Interface mutations in a minibinder against general stress protein 14

The binder covered a surface of bacterial general stress protein 14 formed by a helix bearing both charged and nonpolar side chains, a neighbouring strand and the segments around them. Every structure and binding outcome below was computed, and none was measured.

Target sequence: MKKEEKTLVILVHPDIEKSVINKRWVEELQKYPDQYNIHNLYKAYPDEKLDIEREQMLIEAFDKIVFQFPFYWFSAPPLLKKWLDDVLVYGWAYGSKSGYKFAEKKVALAISVGIDEEEYSEAGIYSYTLKELTTPFELTFKYIKADYKPLYAYYGIERNASPEWIEKSIPTYIEFLEKM

Starting binder, 94 residues: NLSEKEIIELFLKELKEEYPEVVFSKESKRWLVKLFMVLLDDVNDNYGEAGYSDEKIFNQALSIVYDFIDAVGPGNLDEFFAGRDELDKKRKSN

Modelled complex:
Amino acid sequence: MKKEEKTLVILVHPDIEKSVINKRWVEELQKYPDQYNIHNLYKAYPDEKLDIEREQMLIEAFDKIVFQFPFYWFSAPPLLKKWLDDVLVYGWAYGSKSGYKFAEKKVALAISVGIDEEEYSEAGIYSYTLKELTTPFELTFKYIKADYKPLYAYYGIERNASPEWIEKSIPTYIEFLEKM
Amino acid sequence: NLSEKEIIELFLKELKEEYPEVVFSKESKRWLVKLFMVLLDDVNDNYGEAGYSDEKIFNQALSIVYDFIDAVGPGNLDEFFAGRDELDKKRKSN
Repeated sequence: MKKEEKTLVILVHPDIEKSVINKRWVEELQKYPDQYNIHNLYKAYPDEKLDIEREQMLIEAFDKIVFQFPFYWFSAPPLLKKWLDDVLVYGWAYGSKSGYKFAEKKVALAISVGIDEEEYSEAGIYSYTLKELTTPFELTFKYIKADYKPLYAYYGIERNASPEWIEKSIPTYIEFLEKM
Repeated sequence: NLSEKEIIELFLKELKEEYPEVVFSKESKRWLVKLFMVLLDDVNDNYGEAGYSDEKIFNQALSIVYDFIDAVGPGNLDEFFAGRDELDKKRKSN
């Protein structure tokens, strides 16, 4: 088509107002409303009762989907797991008669990480990379035939939460969204 | 300024004007209204406090719906939405 490709950014942060980095990423996306639609799960569902039809229709409306969240307890905030369980159901996301409604959509994770990248390595204190720790998401999206793209991560937020450190993320965050 | 009912009526009017040769089934209209209202909420949350007019917010959400309709093809919407009511009933039984 002749129109600009639009990306659905599903924001999964339980308290966005306390997250300088995730809030700053959202502010940057808001400069380009023709390219990015931000869907804030915790704001949309403060009681955590998802409207499954609405979520599925949003997915269907976009060719690129990004899940943006903080890396909490080596995983995602709980509403993301609930979203996967409730939305990616037999008969819509998979199954012989489903039409595989997520198929061929580009999907990636955009993750803010409190600890430095070097600690997420074999030699680091956590032993595993973020890529390794996010393989359940990779498997999930590949199972439903999505085009799972390499994740974006920005590390060191706890130790380097300066405005300068946060601003350095912006060119790479936008480049990731454009190139995925 | 406008009630939810008035917003939906305006959306349906715009939809008819954009696709004058398409007869949207009752079910396709229902799903398109639902999609539009979700997008309108998202756009309003993102830009309403930034000084965007209600008209600009409306038109942005509308633009995304038009892109969706064009991508699916207007004549394919009934098939695209087929079976969603049955799927929705199963999900709510969880």

The first candidate changed binder leucine 39 to phenylalanine, leucine 87 to lysine and arginine 91 to proline, and was predicted to be a neutral change. In helix 2, Phe39 kept the packing against target Leu58 and Phe62 and added Ala61. In helix 4, Lys87 only grazed target Trp92, and Pro91 lost arginine's hydrogen bond to target Gln56. The starting design was kept.

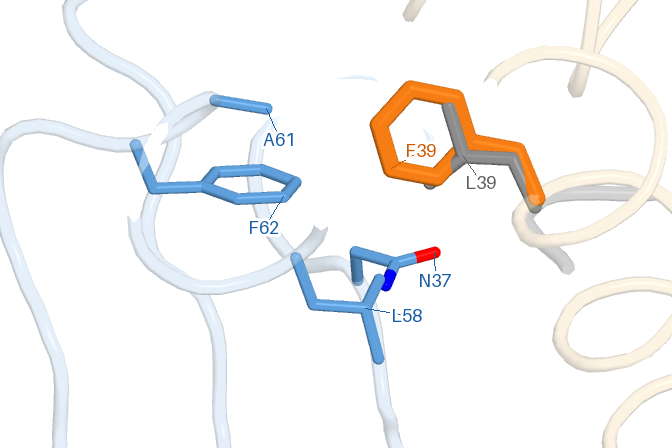
Leucine 39 to phenylalanine near target Leu58, Ala61 and Phe62, with the old side chain gray, the new one orange and target residues blue. These views use one predicted model apiece and draw its polar contacts as dashes; the text follows the consensus of the predictions, so the two can differ.

With leucine 87 to histidine and arginine 91 to lysine, affinity was expected to stay put. His87 still lay against target Trp92, while Lys91 gave up target Ile52 and Gln56, suggesting that those two residues contributed little. Neither mutation was retained.

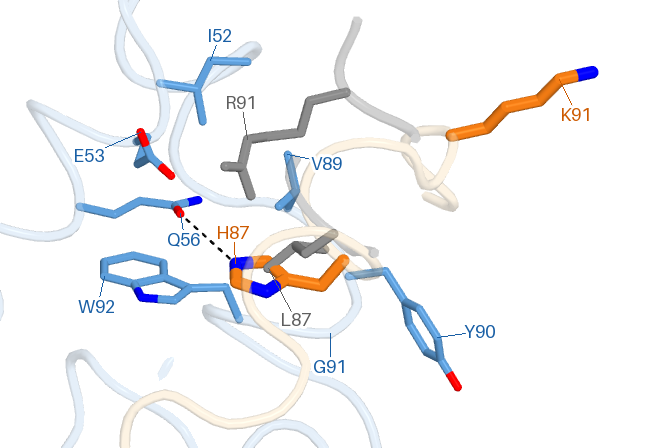
Leucine 87 to histidine and arginine 91 to lysine near target Ile52, Gln56 and Trp92.

Binding was modelled for leucine 32 to glutamine, which neither helped nor hurt. Neither side chain made lasting contact with the target from this helix 2 position, which probably explained the tolerance. Leucine stayed.

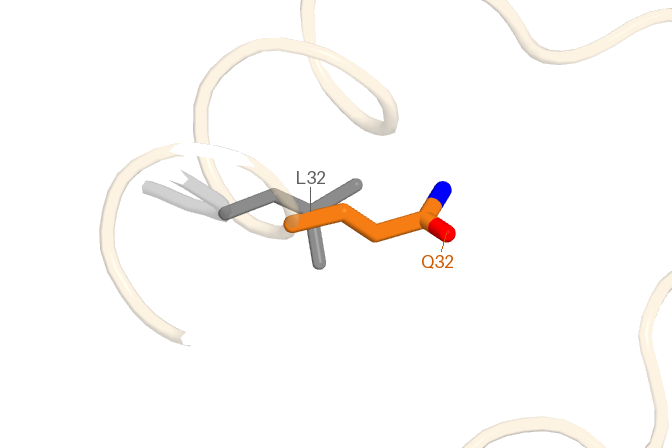
Leucine 32 to glutamine, with no target residue near enough to show.

Relative to the starting design, valine 38 to isoleucine with phenylalanine 80 to tryptophan was predicted to favor complex formation. The larger binder Ile38, in helix 2, reached target Met57 as well as Arg54 and Leu58. In helix 4, Trp80 kept the packing on target Glu60, added a hydrogen bond to it that phenylalanine cannot donate, and contacted target Lys101. Either mutation could have been responsible, and this candidate became the best design so far.

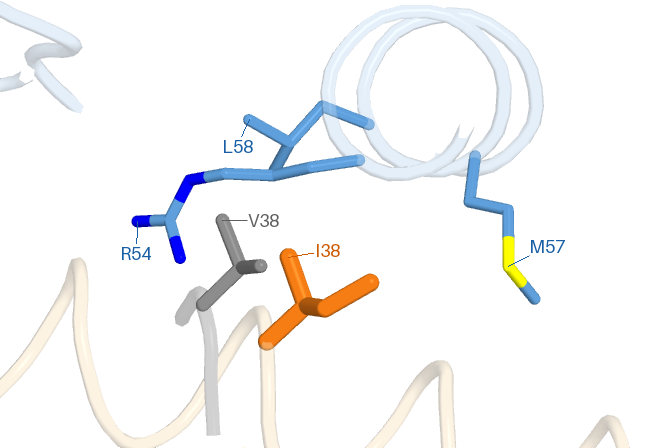
Valine 38 to isoleucine near target Arg54, Met57 and Leu58.

For leucine 35 to valine, asparagine 46 to histidine and tyrosine 52 to arginine, predicted binding deteriorated sharply against the best design so far. The shorter Val35 lost target Ala61, and His46 lost a hydrogen bond to the backbone of target Ile38. Arg52, in a loop, gained a salt bridge to target Asp34, but the binder shifted and its Lys34 left target Glu53 and Met57. No single mutation could be blamed, and all were dropped.

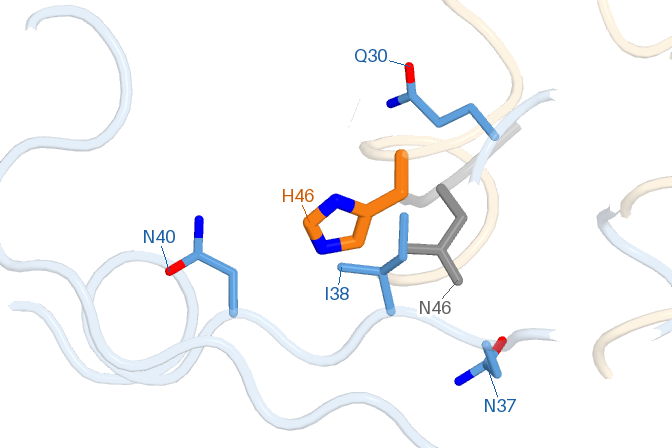
Asparagine 46 to histidine near target Gln30, Asn37 and Ile38.

Lysine 34 to glutamine with arginine 84 to glutamate was predicted to make the binder looser. Uncharged Gln34 lost the salt bridge to target Glu53. In helix 4, Arg84 had bonded to target Gln56 and Glu60, whereas Glu84 put a negative charge beside Glu60. Its new salt bridge to target Lys101 apparently did not compensate, and the candidate was set aside.

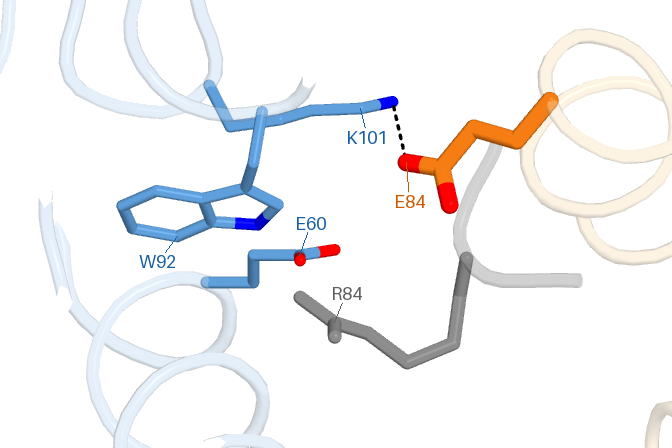
Arginine 84 to glutamate near target Glu60 and Lys101, with the old binder superimposed on the new pose.

Asparagine 46 to leucine, aspartate 67 to glutamate and leucine 87 to phenylalanine together gave a much worse predicted binder. The original residues had contacted target Gln30 and Ile38, Lys6, and Gly91 and Trp92, respectively. This candidate could not be placed reliably on the target, so contacts could not explain the result, and it was discarded.

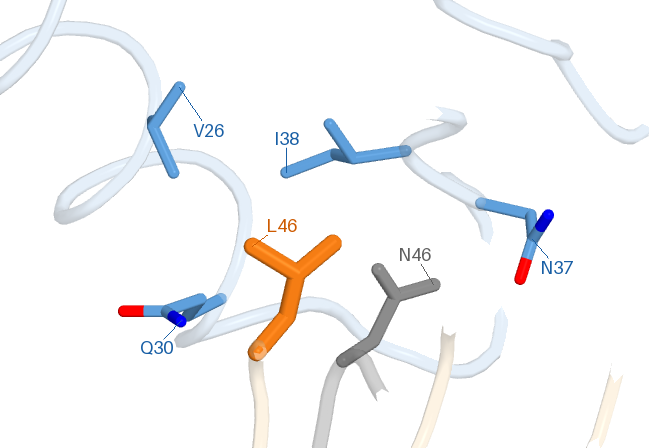
Asparagine 46 to leucine near target Val26, Gln30 and Ile38.

With arginine 84 to methionine alone, affinity was expected to decrease steeply. Met84 rested against target Glu53 but could replace neither the salt bridge to target Glu60 nor the hydrogen bond to target Gln56. Binder Asp41 also parted from target Arg54. The acidic patch appeared to need a positively charged hydrogen bond donor, and arginine was kept.

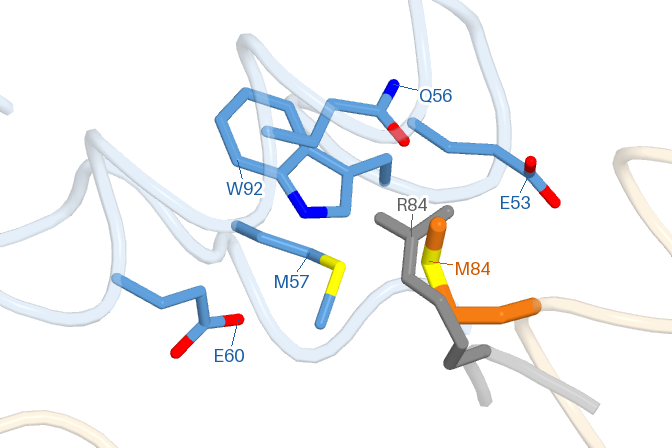
Arginine 84 to methionine near target Glu53, Gln56 and Glu60.

Binding was computed for asparagine 46 to aspartate, which made little difference. As the binder shifted, Asp46 lost its contacts with target Ile38, kept a backbone hydrogen bond to target Gln30 and formed a salt bridge with target Lys43. The new charge pair may have offset the losses. The mutation was not carried forward.

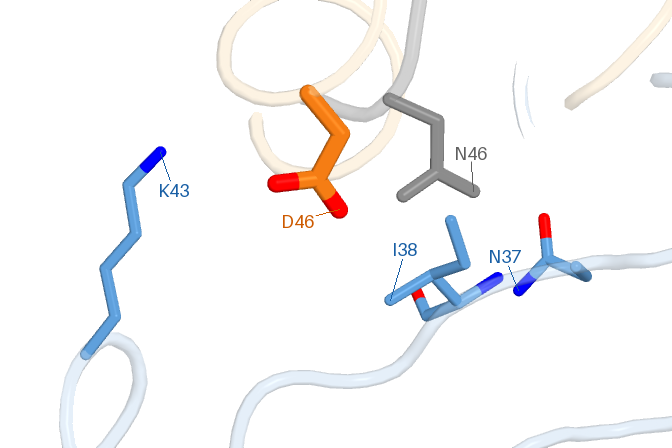
Asparagine 46 to aspartate near target Ile38 and Lys43.

Relative to the best design so far, aspartate 67 to leucine with arginine 84 to glutamate was predicted to disfavor complex formation. In helix 3, Leu67 exchanged a salt bridge with target Lys6 for packing against Lys6 and Ala61. Glu84 again lost the pairing with target Glu60, this time sitting near the like charge of target Glu53. This fitted a need for Arg84, although Leu67 may have contributed. Both mutations were dropped.

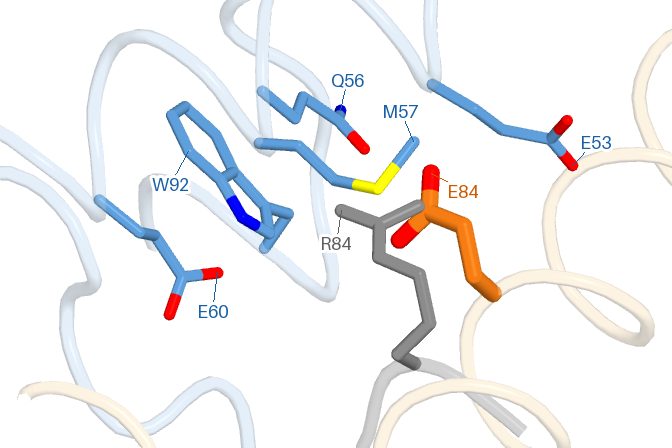
Arginine 84 to glutamate near target Glu53, Gln56 and Glu60.

For tryptophan 31 to valine, aspartate 41 to tryptophan and tyrosine 47 to phenylalanine, all in helix 2, modelled binding deteriorated. In a shifted pose, the small Val31 lost target Met57, and Trp41 forfeited the salt bridge to target Arg54. Phe47, lacking a hydroxyl, lost the hydrogen bond to the backbone of target Tyr36. These effects could not be separated, and the candidate was set aside.

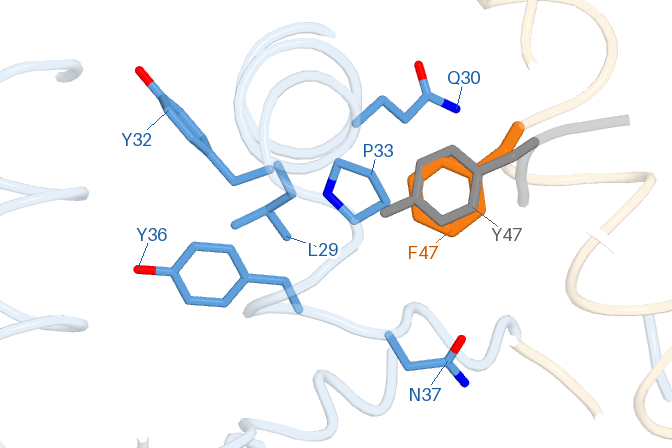
Tyrosine 47 to phenylalanine near target Gln30, Pro33 and Tyr36.

Tryptophan 31 to arginine was predicted to make the binder much tighter. Trp31 had lain against target Glu53 and Met57, whereas Arg31 formed a salt bridge with Glu53, taking over from binder Lys34. The binder moved, bringing its Leu35 onto target Arg54 and its Leu39 onto target Met57. The gain may have reflected both the charge pairing and the repositioning. This became the best design so far.

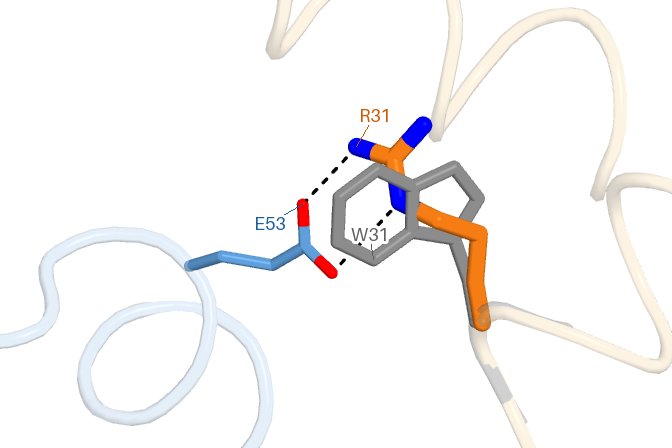
Tryptophan 31 to arginine near target Glu53, with the old binder superimposed on the new pose.

Isoleucine 64 to serine gave a far worse predicted binder. Ile64, in helix 3, had rested on target Phe62, and the serine variant had no dependable placement on the target. A small polar side chain probably could not sustain that hydrophobic contact, so isoleucine stayed.

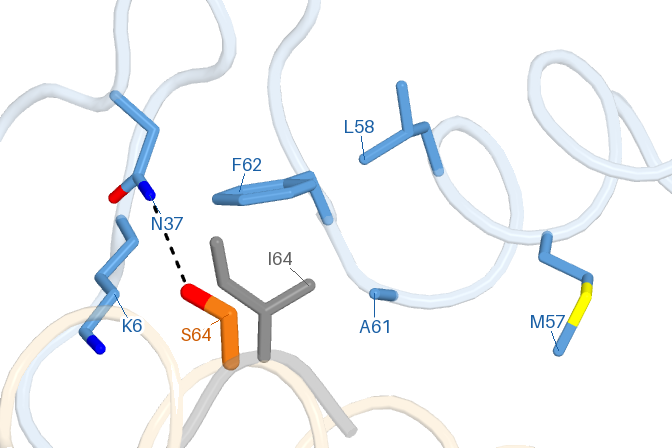
Isoleucine 64 to serine near target Lys6, Ala61 and Phe62.

With arginine 31 to tryptophan, aspartate 42 to methionine and tyrosine 47 to leucine, affinity was expected to increase. Binder Asp42 had paired with target Arg54, whereas Met42 settled among target Leu8, Ile38, His39 and Leu58, a largely nonpolar patch suited to its flexible side chain. Leu47 kept target Pro33 but lost tyrosine's hydrogen bonds, and Trp31 returned to target Glu53 and Met57 as the pose shifted. Met42 was a plausible source of the gain, but was never tested alone. All three mutations were carried forward.

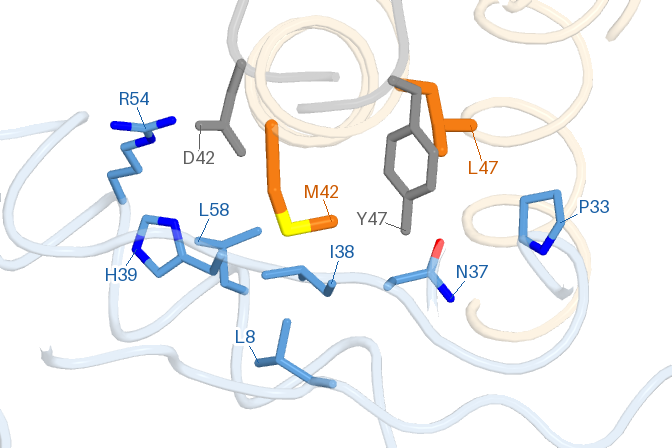
Aspartate 42 to methionine and tyrosine 47 to leucine near target Leu8, Pro33, Ile38, His39 and Leu58.

Binding was modelled for tryptophan 80 to phenylalanine, which neither helped nor hurt. Phe80 still lay against target Glu60, without the hydrogen bond or the contact with target Lys101. This hinted that binder Ile38 had supplied the earlier joint gain, although the background had since changed. Tryptophan was kept.

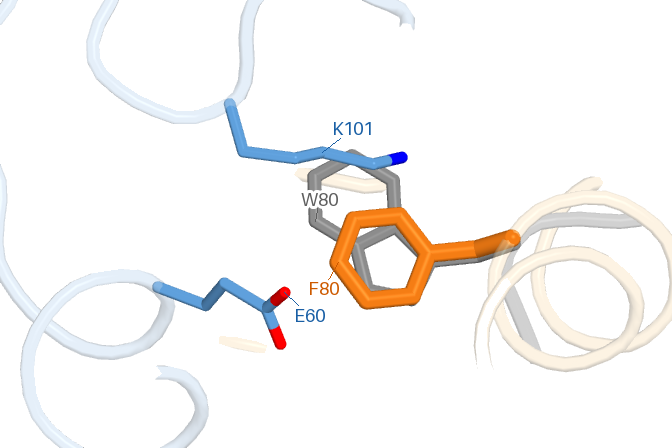
Tryptophan 80 to phenylalanine near target Glu60 and Lys101.

Relative to the best design so far, isoleucine 38 to tryptophan with arginine 84 to methionine was predicted to disfavor complex formation. The bulky Trp38 reached target His39 and Glu55 but left Met57, and Met84 again lacked the salt bridge to target Glu60. Because Met84 had been damaging alone, the effect of Trp38 remained unclear. Neither was retained.

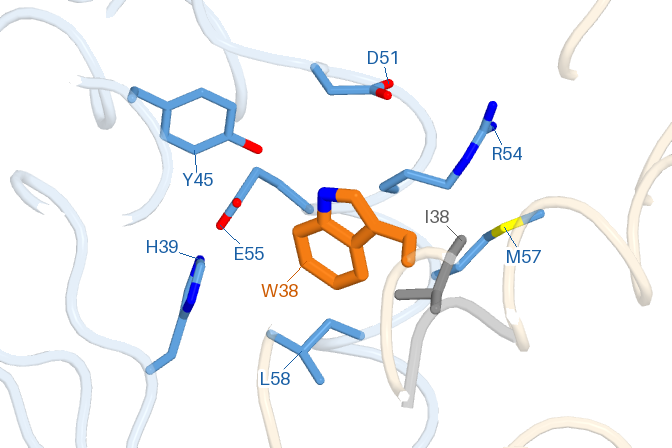
Isoleucine 38 to tryptophan near target His39, Arg54, Glu55, Met57 and Leu58.

The best design overall carried valine 38 to isoleucine, aspartate 42 to methionine, tyrosine 47 to leucine and phenylalanine 80 to tryptophan. It was predicted to bind far better than the start, with a confidently modelled interface.

Final binder: NLSEKEIIELFLKELKEEYPEVVFSKESKRWLVKLFMILLDMVNDNLGEAGYSDEKIFNQALSIVYDFIDAVGPGNLDEWFAGRDELDKKRKSN

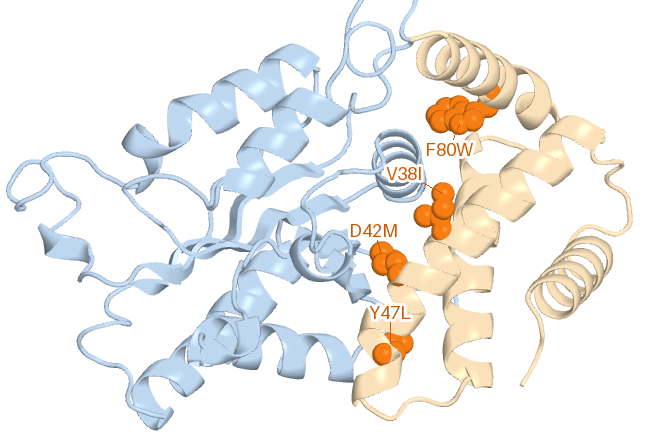
The final complex, with the target pale blue, the binder pale orange and side chains that differ from the start as orange spheres.

Overall, the predictions favored a nonpolar centre on the binder: isoleucine at 38 against target Met57 and Leu58, methionine at 42 reaching target Leu8 and His39, and isoleucine at 64 on target Phe62. Of these, only position 64 was tested alone. Around that centre they favored positive charge facing the target's acidic residues, above all Arg84 opposite target Glu60. Arginine at 31, opposite target Glu53, was strongly favored as a single mutation, although the best design had tryptophan there. Binder position 80 accepted either aromatic residue tried, 46 accepted asparagine or aspartate, and 32, 87 and 91 tolerated some variation. The predictions argued against methionine or glutamate at 84 and serine at 64, and, less certainly, against histidine or leucine at 46, which appeared only alongside other mutations.